Designing a nanobody against UPF0102 protein KJ742_01485

Target, UPF0102 protein KJ742_01485 from a Patescibacteria bacterium: MKKEIGKKGEEMAIDYLKKNGYEILDTNYQKREGEIDLIAYDPVSDEIVFIEVKTRRSQAYGYPEEAVDQDKVEKIMTVGRTWLEEKDKVDVFWRIDIIAIELNYTPPKIEQFKNITT

Starting nanobody, numbered sequentially along the chain: QVQLVESGGGLVQAGGSLRLSCAASGADLRSLGMTWFRQAPGKEREFVAAVTSRRGTTTYLPSVKGRFTISRDNAKNTVYLQMSSLKPEDTAVYYCGGSKSGPSRNYRGQEYWGQGTQVTVSS

Structure prediction before any mutation:
């Protein structure tokens, strides 16, 4: 159930990014230290973007849509640096974004939060 | 061990100019993406400008674009931030950050930090 929802959310995030002019560079990039859901190129800002996709089918009140666990941010950075090194992308700008997807809407509500730090 | 040391801060009148320096030691500047950040009282650290290590590509915070210029002097292993047309809202502690993995607007993405230099712009 949660794995299927997350997979659907990733597919929707990919479509959203492509429609907004991003190039998808990698998906589900995993290392011992952690994982990154999506890695994309933003041609407007000339940046590599490491993306966490948050997908919910929730009835809960007050959930922190913009909130990101500090431990998760650190893991994305660690894994992201590995990806940059593996791809010889050490002379490029980069950032971390969240794409939040709420499936209870028709159509689903998709928001992108750019350059998250906390 | 990589160390970054900022200098050149001070008190300046609105409309004035200042040049900040960030001297690097323990690593060749040609291997570091360099970024300037600033922090005003009660605010989070804010991206100002960055330059890539090899191509020297630059990017700027929109509110400083056209007024600030980031540059590199590889012979002195130093990055500069030339600030012109200064405004009171530019008042902050300015920090240089460095990264071997490429520069980032994300302040958590810096591997190395200087101690900062105070810039105060009076009206």
């Amino acid at each position: 159930m949660k794995k299927e929802i997350g997979k659907k959310g990733e597919e929707m995030a990919i479509d959203y990014l492509k429609k907004n002019g991003y190039e998808i560079l990698d998906t589900n990039y995993q290392k011992r230290e952690g994982e990154i859901d999506l890695i994309a190129y933003d041609p407007v800002s000339d940046e590599i973007v490491f993306i966490e996709v948050k997908t919910r089918r929730s009835q809960a009140y007050g959930y922190p849509e913009e909130a990101v666990d500090q431990d998760k941010v650190e893991k994305i950075m660690t894994v992201g640096r590995t990806w940059l090194e593996e791809k010889d992308k050490v002379d490029v700008f980069w950032r971390i974004d969240i794409i939040a997807i709420e499936l209870n809407y028709t159509p689903p509500k998709i928001e992108q939060f750019k350059n998250i730090t906390t | 061990q990589v160390q970054l040391v900022e200098s050149g801060g001070g008190l300046v009148q609105a409309g004035g100019s200042l040049r900040l320096s960030c001297a690097a030691s323990g690593a060749d500047l040609r291997s570091l993406g360099m970024t300037w950040f600033r922090q005003a009282p009660g605010k989070e650290r804010e991206f100002v400008a960055a330059v890539t290590s090899r191509r020297g590509t630059t990017t700027y915070l929109p509110s400083v674009k056209g007024r600030f210029t980031i540059s590199r002097d590889n012979a002195k292993n130093t990055v500069y931030l030339q600030m012109s047309s200064l405004k009171p809202e530019d008042t902050a502690v300015y920090y240089c950050g460095g990264s071997k993995s490429g520069p980032s607007r994300n302040y958590r993405g810096q591997e190395y930090w200087g101690q900062g230099t105070q810039v105060t712009v009076s009206s």

All structures here, and all gains, losses and ties in binding, are computed rather than measured.

Design 1. N106D changes CDR3 residue Asn106, which hydrogen bonds with the target's Asn115 and the backbone of Ile116. The binder with N106D should bind far less avidly than the parent, the starting nanobody. No reliable bound structure emerges. Aspartate's side chain cannot donate a hydrogen bond, which may explain the loss.

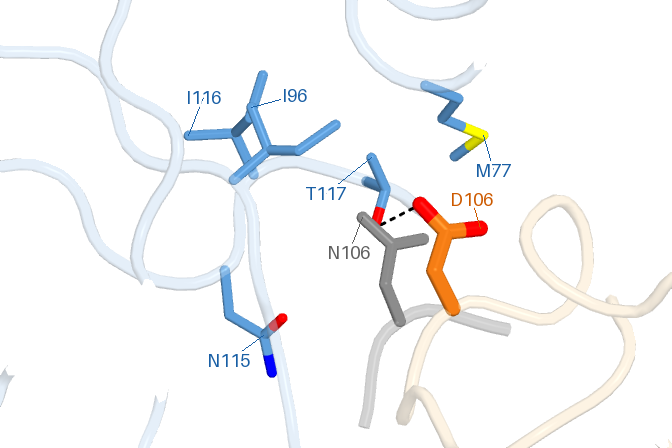
N106D near target Asn115, Ile116 and Thr117, with the old side chain gray, the new one orange and target residues blue. Only one of the repeated predictions is pictured each time, with dashes for its possible hydrogen bonds; the text counts only contacts that most of the models share.

Design 2. T52Q/R105K changes Thr52 in CDR2, which rests on target Asp91 and Phe93, and Arg105 in CDR3, which forms a salt bridge with target Glu47. The predicted outcome is a greatly destabilized complex. The binder cannot be placed with confidence, and either substitution could be responsible.

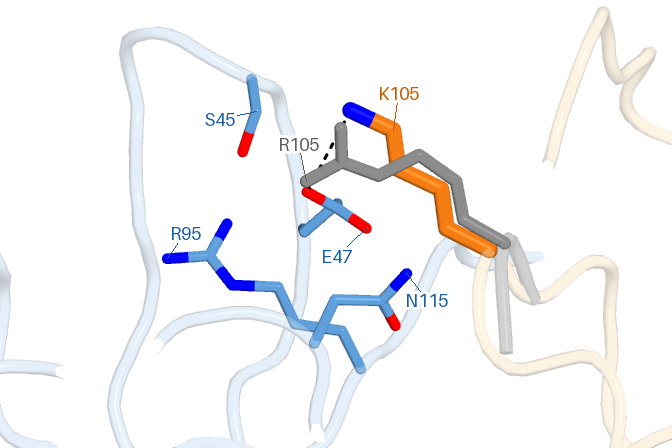
R105K near target Glu47, Arg95 and Asn115.

Design 3. T52L/P103I changes Thr52 along with CDR3's Pro103, which lies against target Phe93 and bonds backbone to backbone with Trp94. The modelled effect on binding is favorable, and this design becomes the parent. Leu52 adds contact with target Val92, while Ile103 gains a backbone hydrogen bond to it. Unlike proline, isoleucine has a backbone NH to offer the target's strand. The binder's Arg55 also switches its salt bridge from target Asp91 to Asp46. Both substitutions plausibly help, but their shares are unknown.

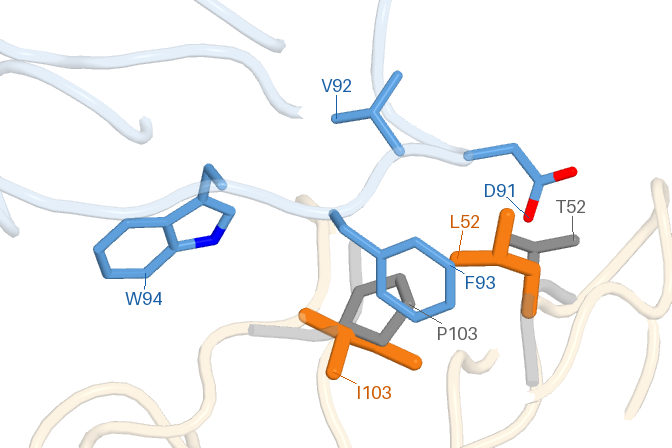
T52L/P103I beside target Asp91, Val92, Phe93 and Trp94.

Design 4. R108I replaces a CDR3 arginine that now touches target Gln70 and Met77 and pairs with Glu74. Swap in R108I and the binder is expected to bind much like the parent, so arginine stays. Ile108 sits against target Met77 and Thr117. The salt bridge appears dispensable, or the nonpolar contact makes up for it.

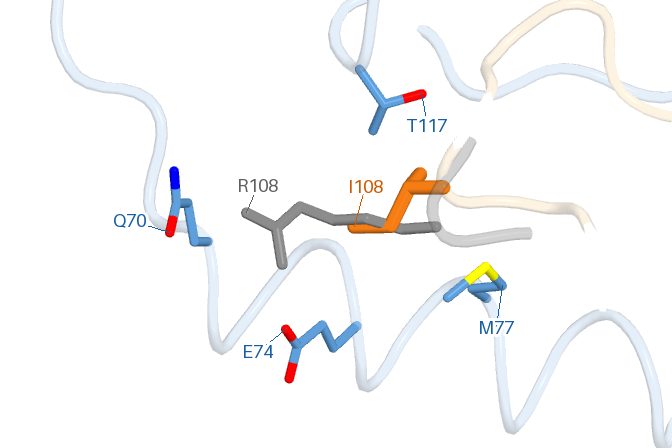
R108I among target Gln70, Glu74, Met77 and Thr117.

Design 5. S104Y enlarges a CDR3 serine that lies against target Trp94. Predicted binding deteriorates after this substitution. Tyr104 reaches target Met77 and Arg95 and hydrogen bonds to the Ile116 backbone, but the binder's Asn106 loses Met77 and its Arg108 loses Glu74. The ring probably gains its contacts by crowding the surrounding loop.

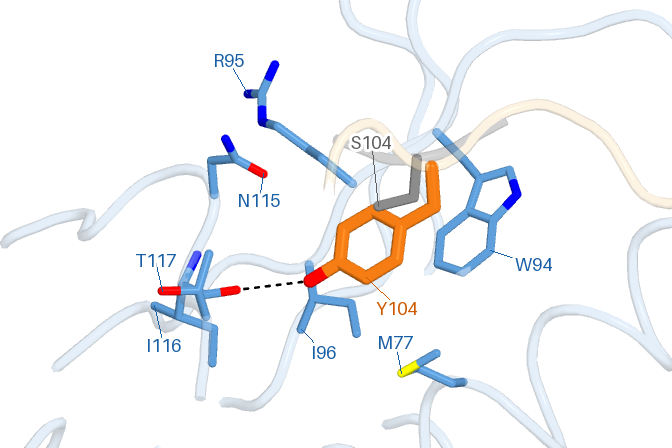
S104Y near target Met77, Trp94, Arg95 and Ile116.

Design 6. L52V shortens the leucine spanning target Asp91, Val92 and Phe93. The substitution is predicted to weaken binding. Val52 misses target Val92, and the binder's Arg55 returns from target Asp46 to Asp91. Valine is shaped like the original threonine, so this suggests that leucine's reach matters and that hydrophobicity alone is not enough.

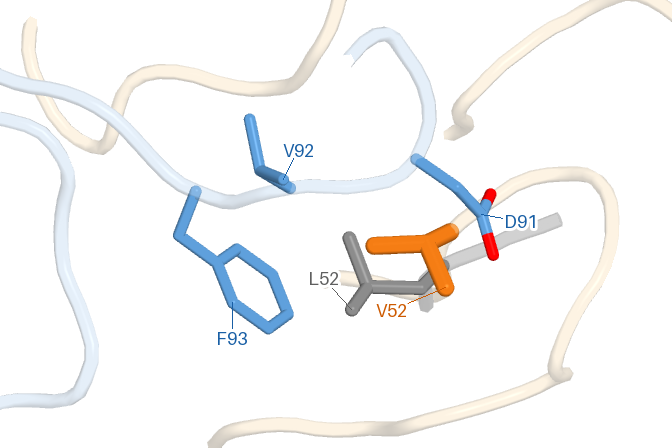
L52V beside target Asp91, Val92 and Phe93.

Design 7. L52I/G102S alters the same leucine and CDR3's Gly102, whose backbone hydrogen bonds to that of target Val90. This binder should bind far less avidly than the parent, and it has no dependable bound structure. Isoleucine branches near the backbone as valine does, and serine adds a side chain where the two chains meet closely. Either could be at fault.

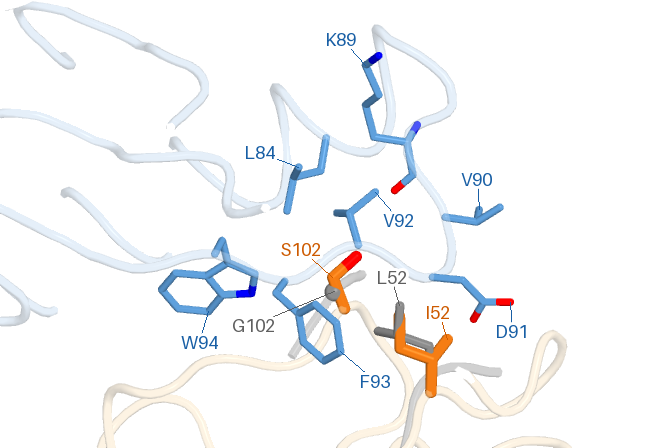
L52I/G102S near target Val90, Asp91, Val92, Phe93 and Trp94.

Design 8. S99N changes a CDR3 serine that makes no consistent contact with the target. The computed outcome is a more stable complex, and this design becomes the parent. Asn99 makes no consistent contact either, while the binder's Asn106 lets go of target Met77 and its Arg108 of Glu74. The contacts do not explain the gain, though an effect on loop shape is possible.

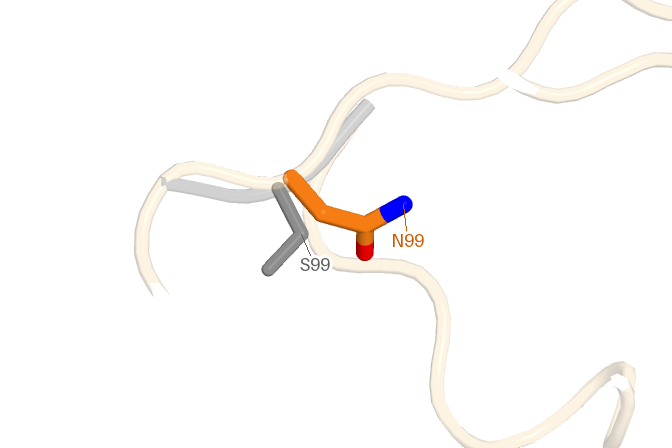
S99N, with no target residue near enough to be drawn.

Design 9. S101V replaces a CDR3 serine that touches target Arg81 and hydrogen bonds to Glu85. The prediction is essentially no effect on binding, and serine is retained. Val101 nestles against Arg81, Leu84 and Glu85 on the target's helix, so nonpolar contact seems to offset the lost hydrogen bond.

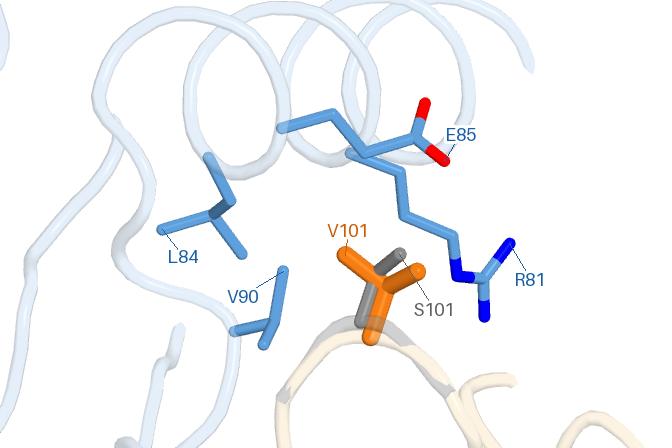
S101V beside target Arg81, Leu84 and Glu85.

Design 10. L52A/G102I changes the leucine on target residues 91 to 93 and the glycine bonded to target Val90. Swap in this pair and the nanobody ends up a much weaker binder by prediction. No credible complex is obtained. Alanine gives up most of leucine's surface and isoleucine may obstruct the backbone pairing, but the effects cannot be separated.

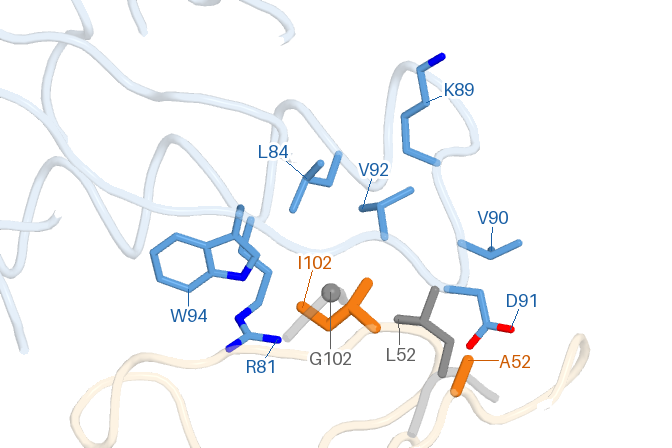
L52A/G102I near target Leu84, Val90, Asp91, Val92 and Trp94.

Design 11. S101E puts an acid in place of the serine that contacts target Arg81 and Glu85. Modelled binding deteriorates. Glu101 loses the hydrogen bond and sits near the like charge of target Glu85, without pairing with Arg81. Since valine is tolerated here, repulsion is a likelier cause than the missing bond.

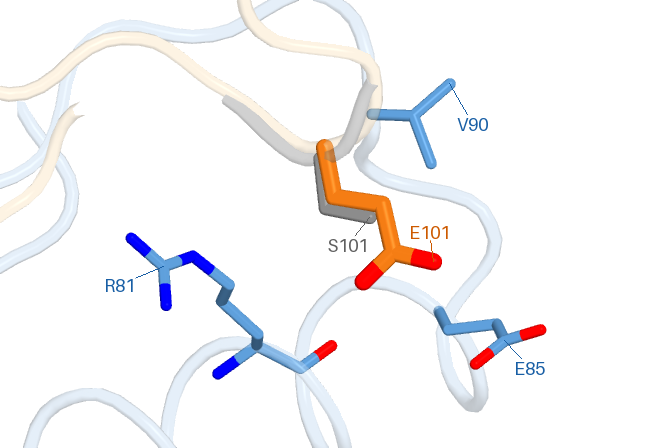
S101E near target Arg81, Glu85 and Val90.

Design 12. R55H replaces the CDR2 arginine that pairs with target Asp46, leans on Asp91 and bonds to it through the binder's backbone. The substitution is expected to weaken binding. His55 keeps only the backbone hydrogen bond. Being shorter and mostly uncharged, histidine probably serves this acidic patch poorly.

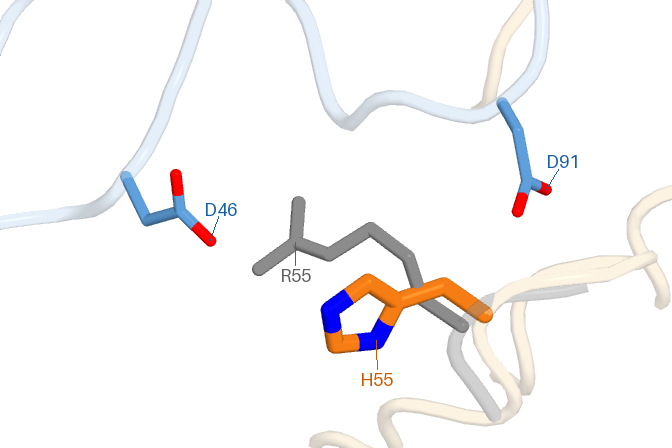
R55H near target Asp46 and Asp91.

Design 13. R105F/R108L removes two CDR3 arginines: Arg105, paired with target Glu47, and Arg108, which now rests on target Thr118. This binder should bind less avidly than the parent. Phe105 moves onto target Phe93, and Leu108 onto Gln70 and Met77. Position 108 accepted isoleucine in an earlier parent, so the lost Glu47 salt bridge is the likelier cause, though it is not tested alone.

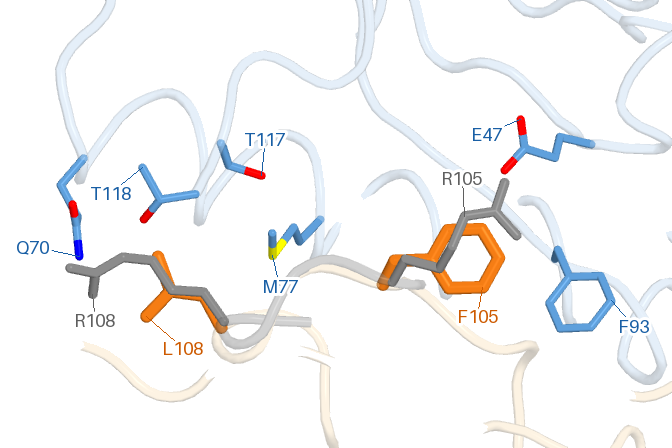
R105F/R108L near target Glu47, Gln70, Met77, Phe93 and Thr118.

Design 14. S101E/G109D changes Ser101, next to target Arg81 and Glu85, and CDR3's Gly109, whose backbone hydrogen bonds to Arg81. The predicted outcome is a strongly destabilized complex. Glu101 again faces target Glu85, while Asp109 touches Trp94 and trades the backbone bond for a salt bridge with Arg81. The loss exceeds that of S101E alone, suggesting that aspartate adds harm despite its charge pairing.

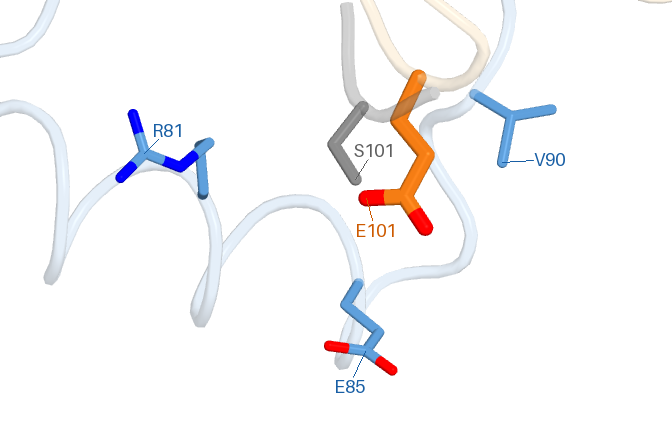
S101E near target Arg81, Glu85 and Val90.

Design 15. S101M/S104F enlarges the serine at the target's Arg81 and Glu85 and the serine on its Trp94. The computed effect on binding is highly unfavorable. Met101 extends to target Val90, and Phe104 spreads over Met77, Trp94, Arg95, Ile96 and Thr117. However, the binder's Asn106 loses its bond to target Ile116. Echoing S104Y, bulk may displace the loop, although methionine could share the blame.

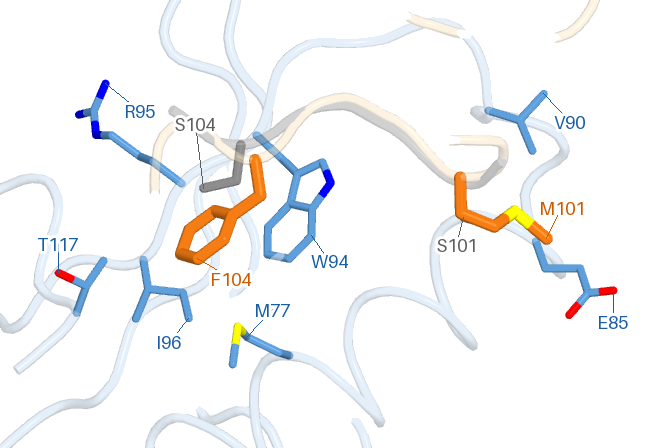
S101M/S104F near target Met77, Glu85, Val90, Trp94 and Arg95.

Design 16. L52K/R108H replaces the leucine on target residues 91 to 93 and the arginine on target Thr118. Swap in both and the result is a weaker predicted binder. Lys52 keeps leucine's contacts and pairs with target Asp46, and His108 hydrogen bonds to Thr118. Meanwhile, the binder's Arg55 and Arg105 lose their salt bridges. Lysine may simply compete with Arg55 for Asp46, though histidine's part is unresolved.

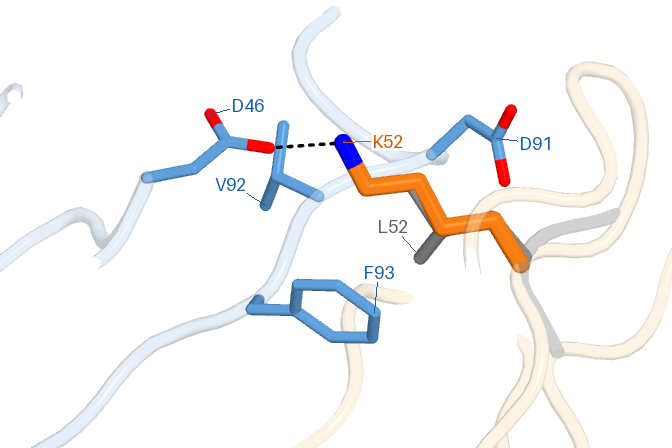
L52K beside target Asp46, Asp91, Val92 and Phe93.

Design 17. G109T adds a side chain to the glycine whose backbone bonds to target Arg81. Predicted binding remains comparable, and the parent stands. Thr109 preserves that bond and touches target Met77 and Trp94, while the binder's Ser101 slips off Arg81. There seems to be room for a small neutral residue, without net benefit.

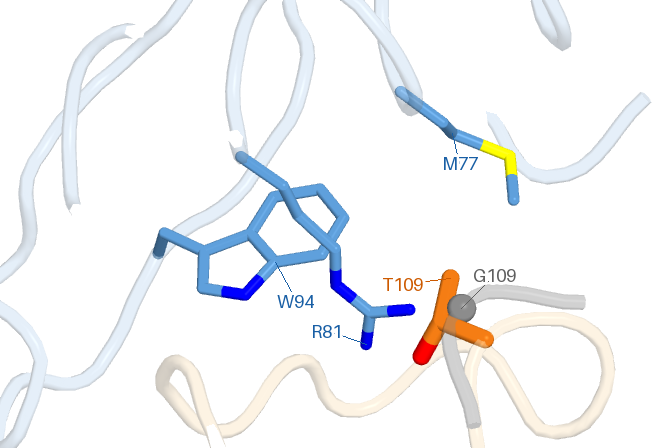
G109T among target Met77, Arg81 and Trp94.

Design 18. G102F places an aromatic ring on the glycine paired with the backbone of target Val90. The substitution is predicted to weaken binding severely, and no trustworthy complex results. Here the glycine is changed alone, supporting the inference from designs 7 and 10 that this close approach leaves little space for a side chain.

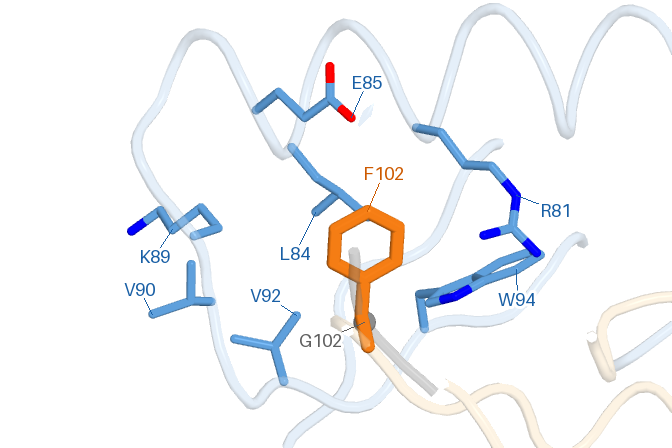
G102F near target Leu84, Val90, Val92 and Trp94.

The best binder overall is design 8, which carries T52L/S99N/P103I. It is predicted to bind far better than the starting nanobody, with a confidently modelled interface.

Final sequence: QVQLVESGGGLVQAGGSLRLSCAASGADLRSLGMTWFRQAPGKEREFVAAVLSRRGTTTYLPSVKGRFTISRDNAKNTVYLQMSSLKPEDTAVYYCGGNKSGISRNYRGQEYWGQGTQVTVSS

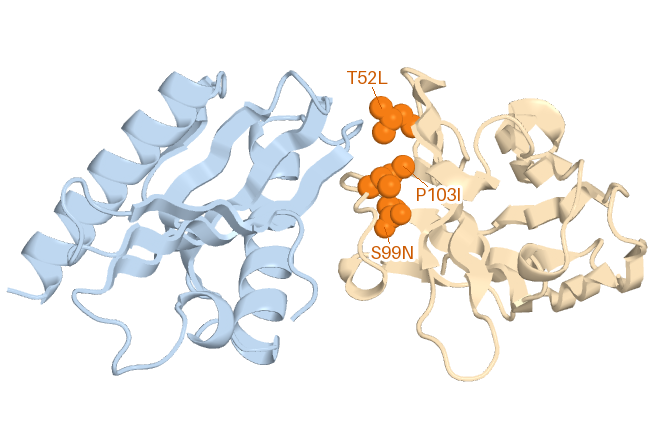
The final complex, with the target pale blue, the binder pale orange and the side chains that differ from the start as orange spheres.

The predictions favor a binder that follows the target's backbone from Val90 to Trp94. In CDR3, that means glycine at 102, then a residue such as isoleucine at 103 that can hydrogen bond through its backbone and cover target Phe93. In CDR2, leucine at 52 spans target Asp91 to Phe93, binder residues 53 to 55 hydrogen bond to Asp91, and Thr57 and Thr59 also rest on Phe93.

Around this core, the models favor arginines at binder positions 55 and 105 for target Asp46 and Glu47, serine at 104, and asparagine at 106 for the Ile116 backbone. Asparagine at 99 helps for reasons the contacts do not reveal. Positions 101 and 109, near target Arg81, accept small neutral residues, and 108 tolerates isoleucine.

The predictions argue against a side chain at binder position 102, aromatic rings at 104, shorter residues at 52 or 55, and acids at 101, 106 and probably 109. Added contacts are a poor guide on this target when they come at the cost of existing hydrogen bonds and salt bridges.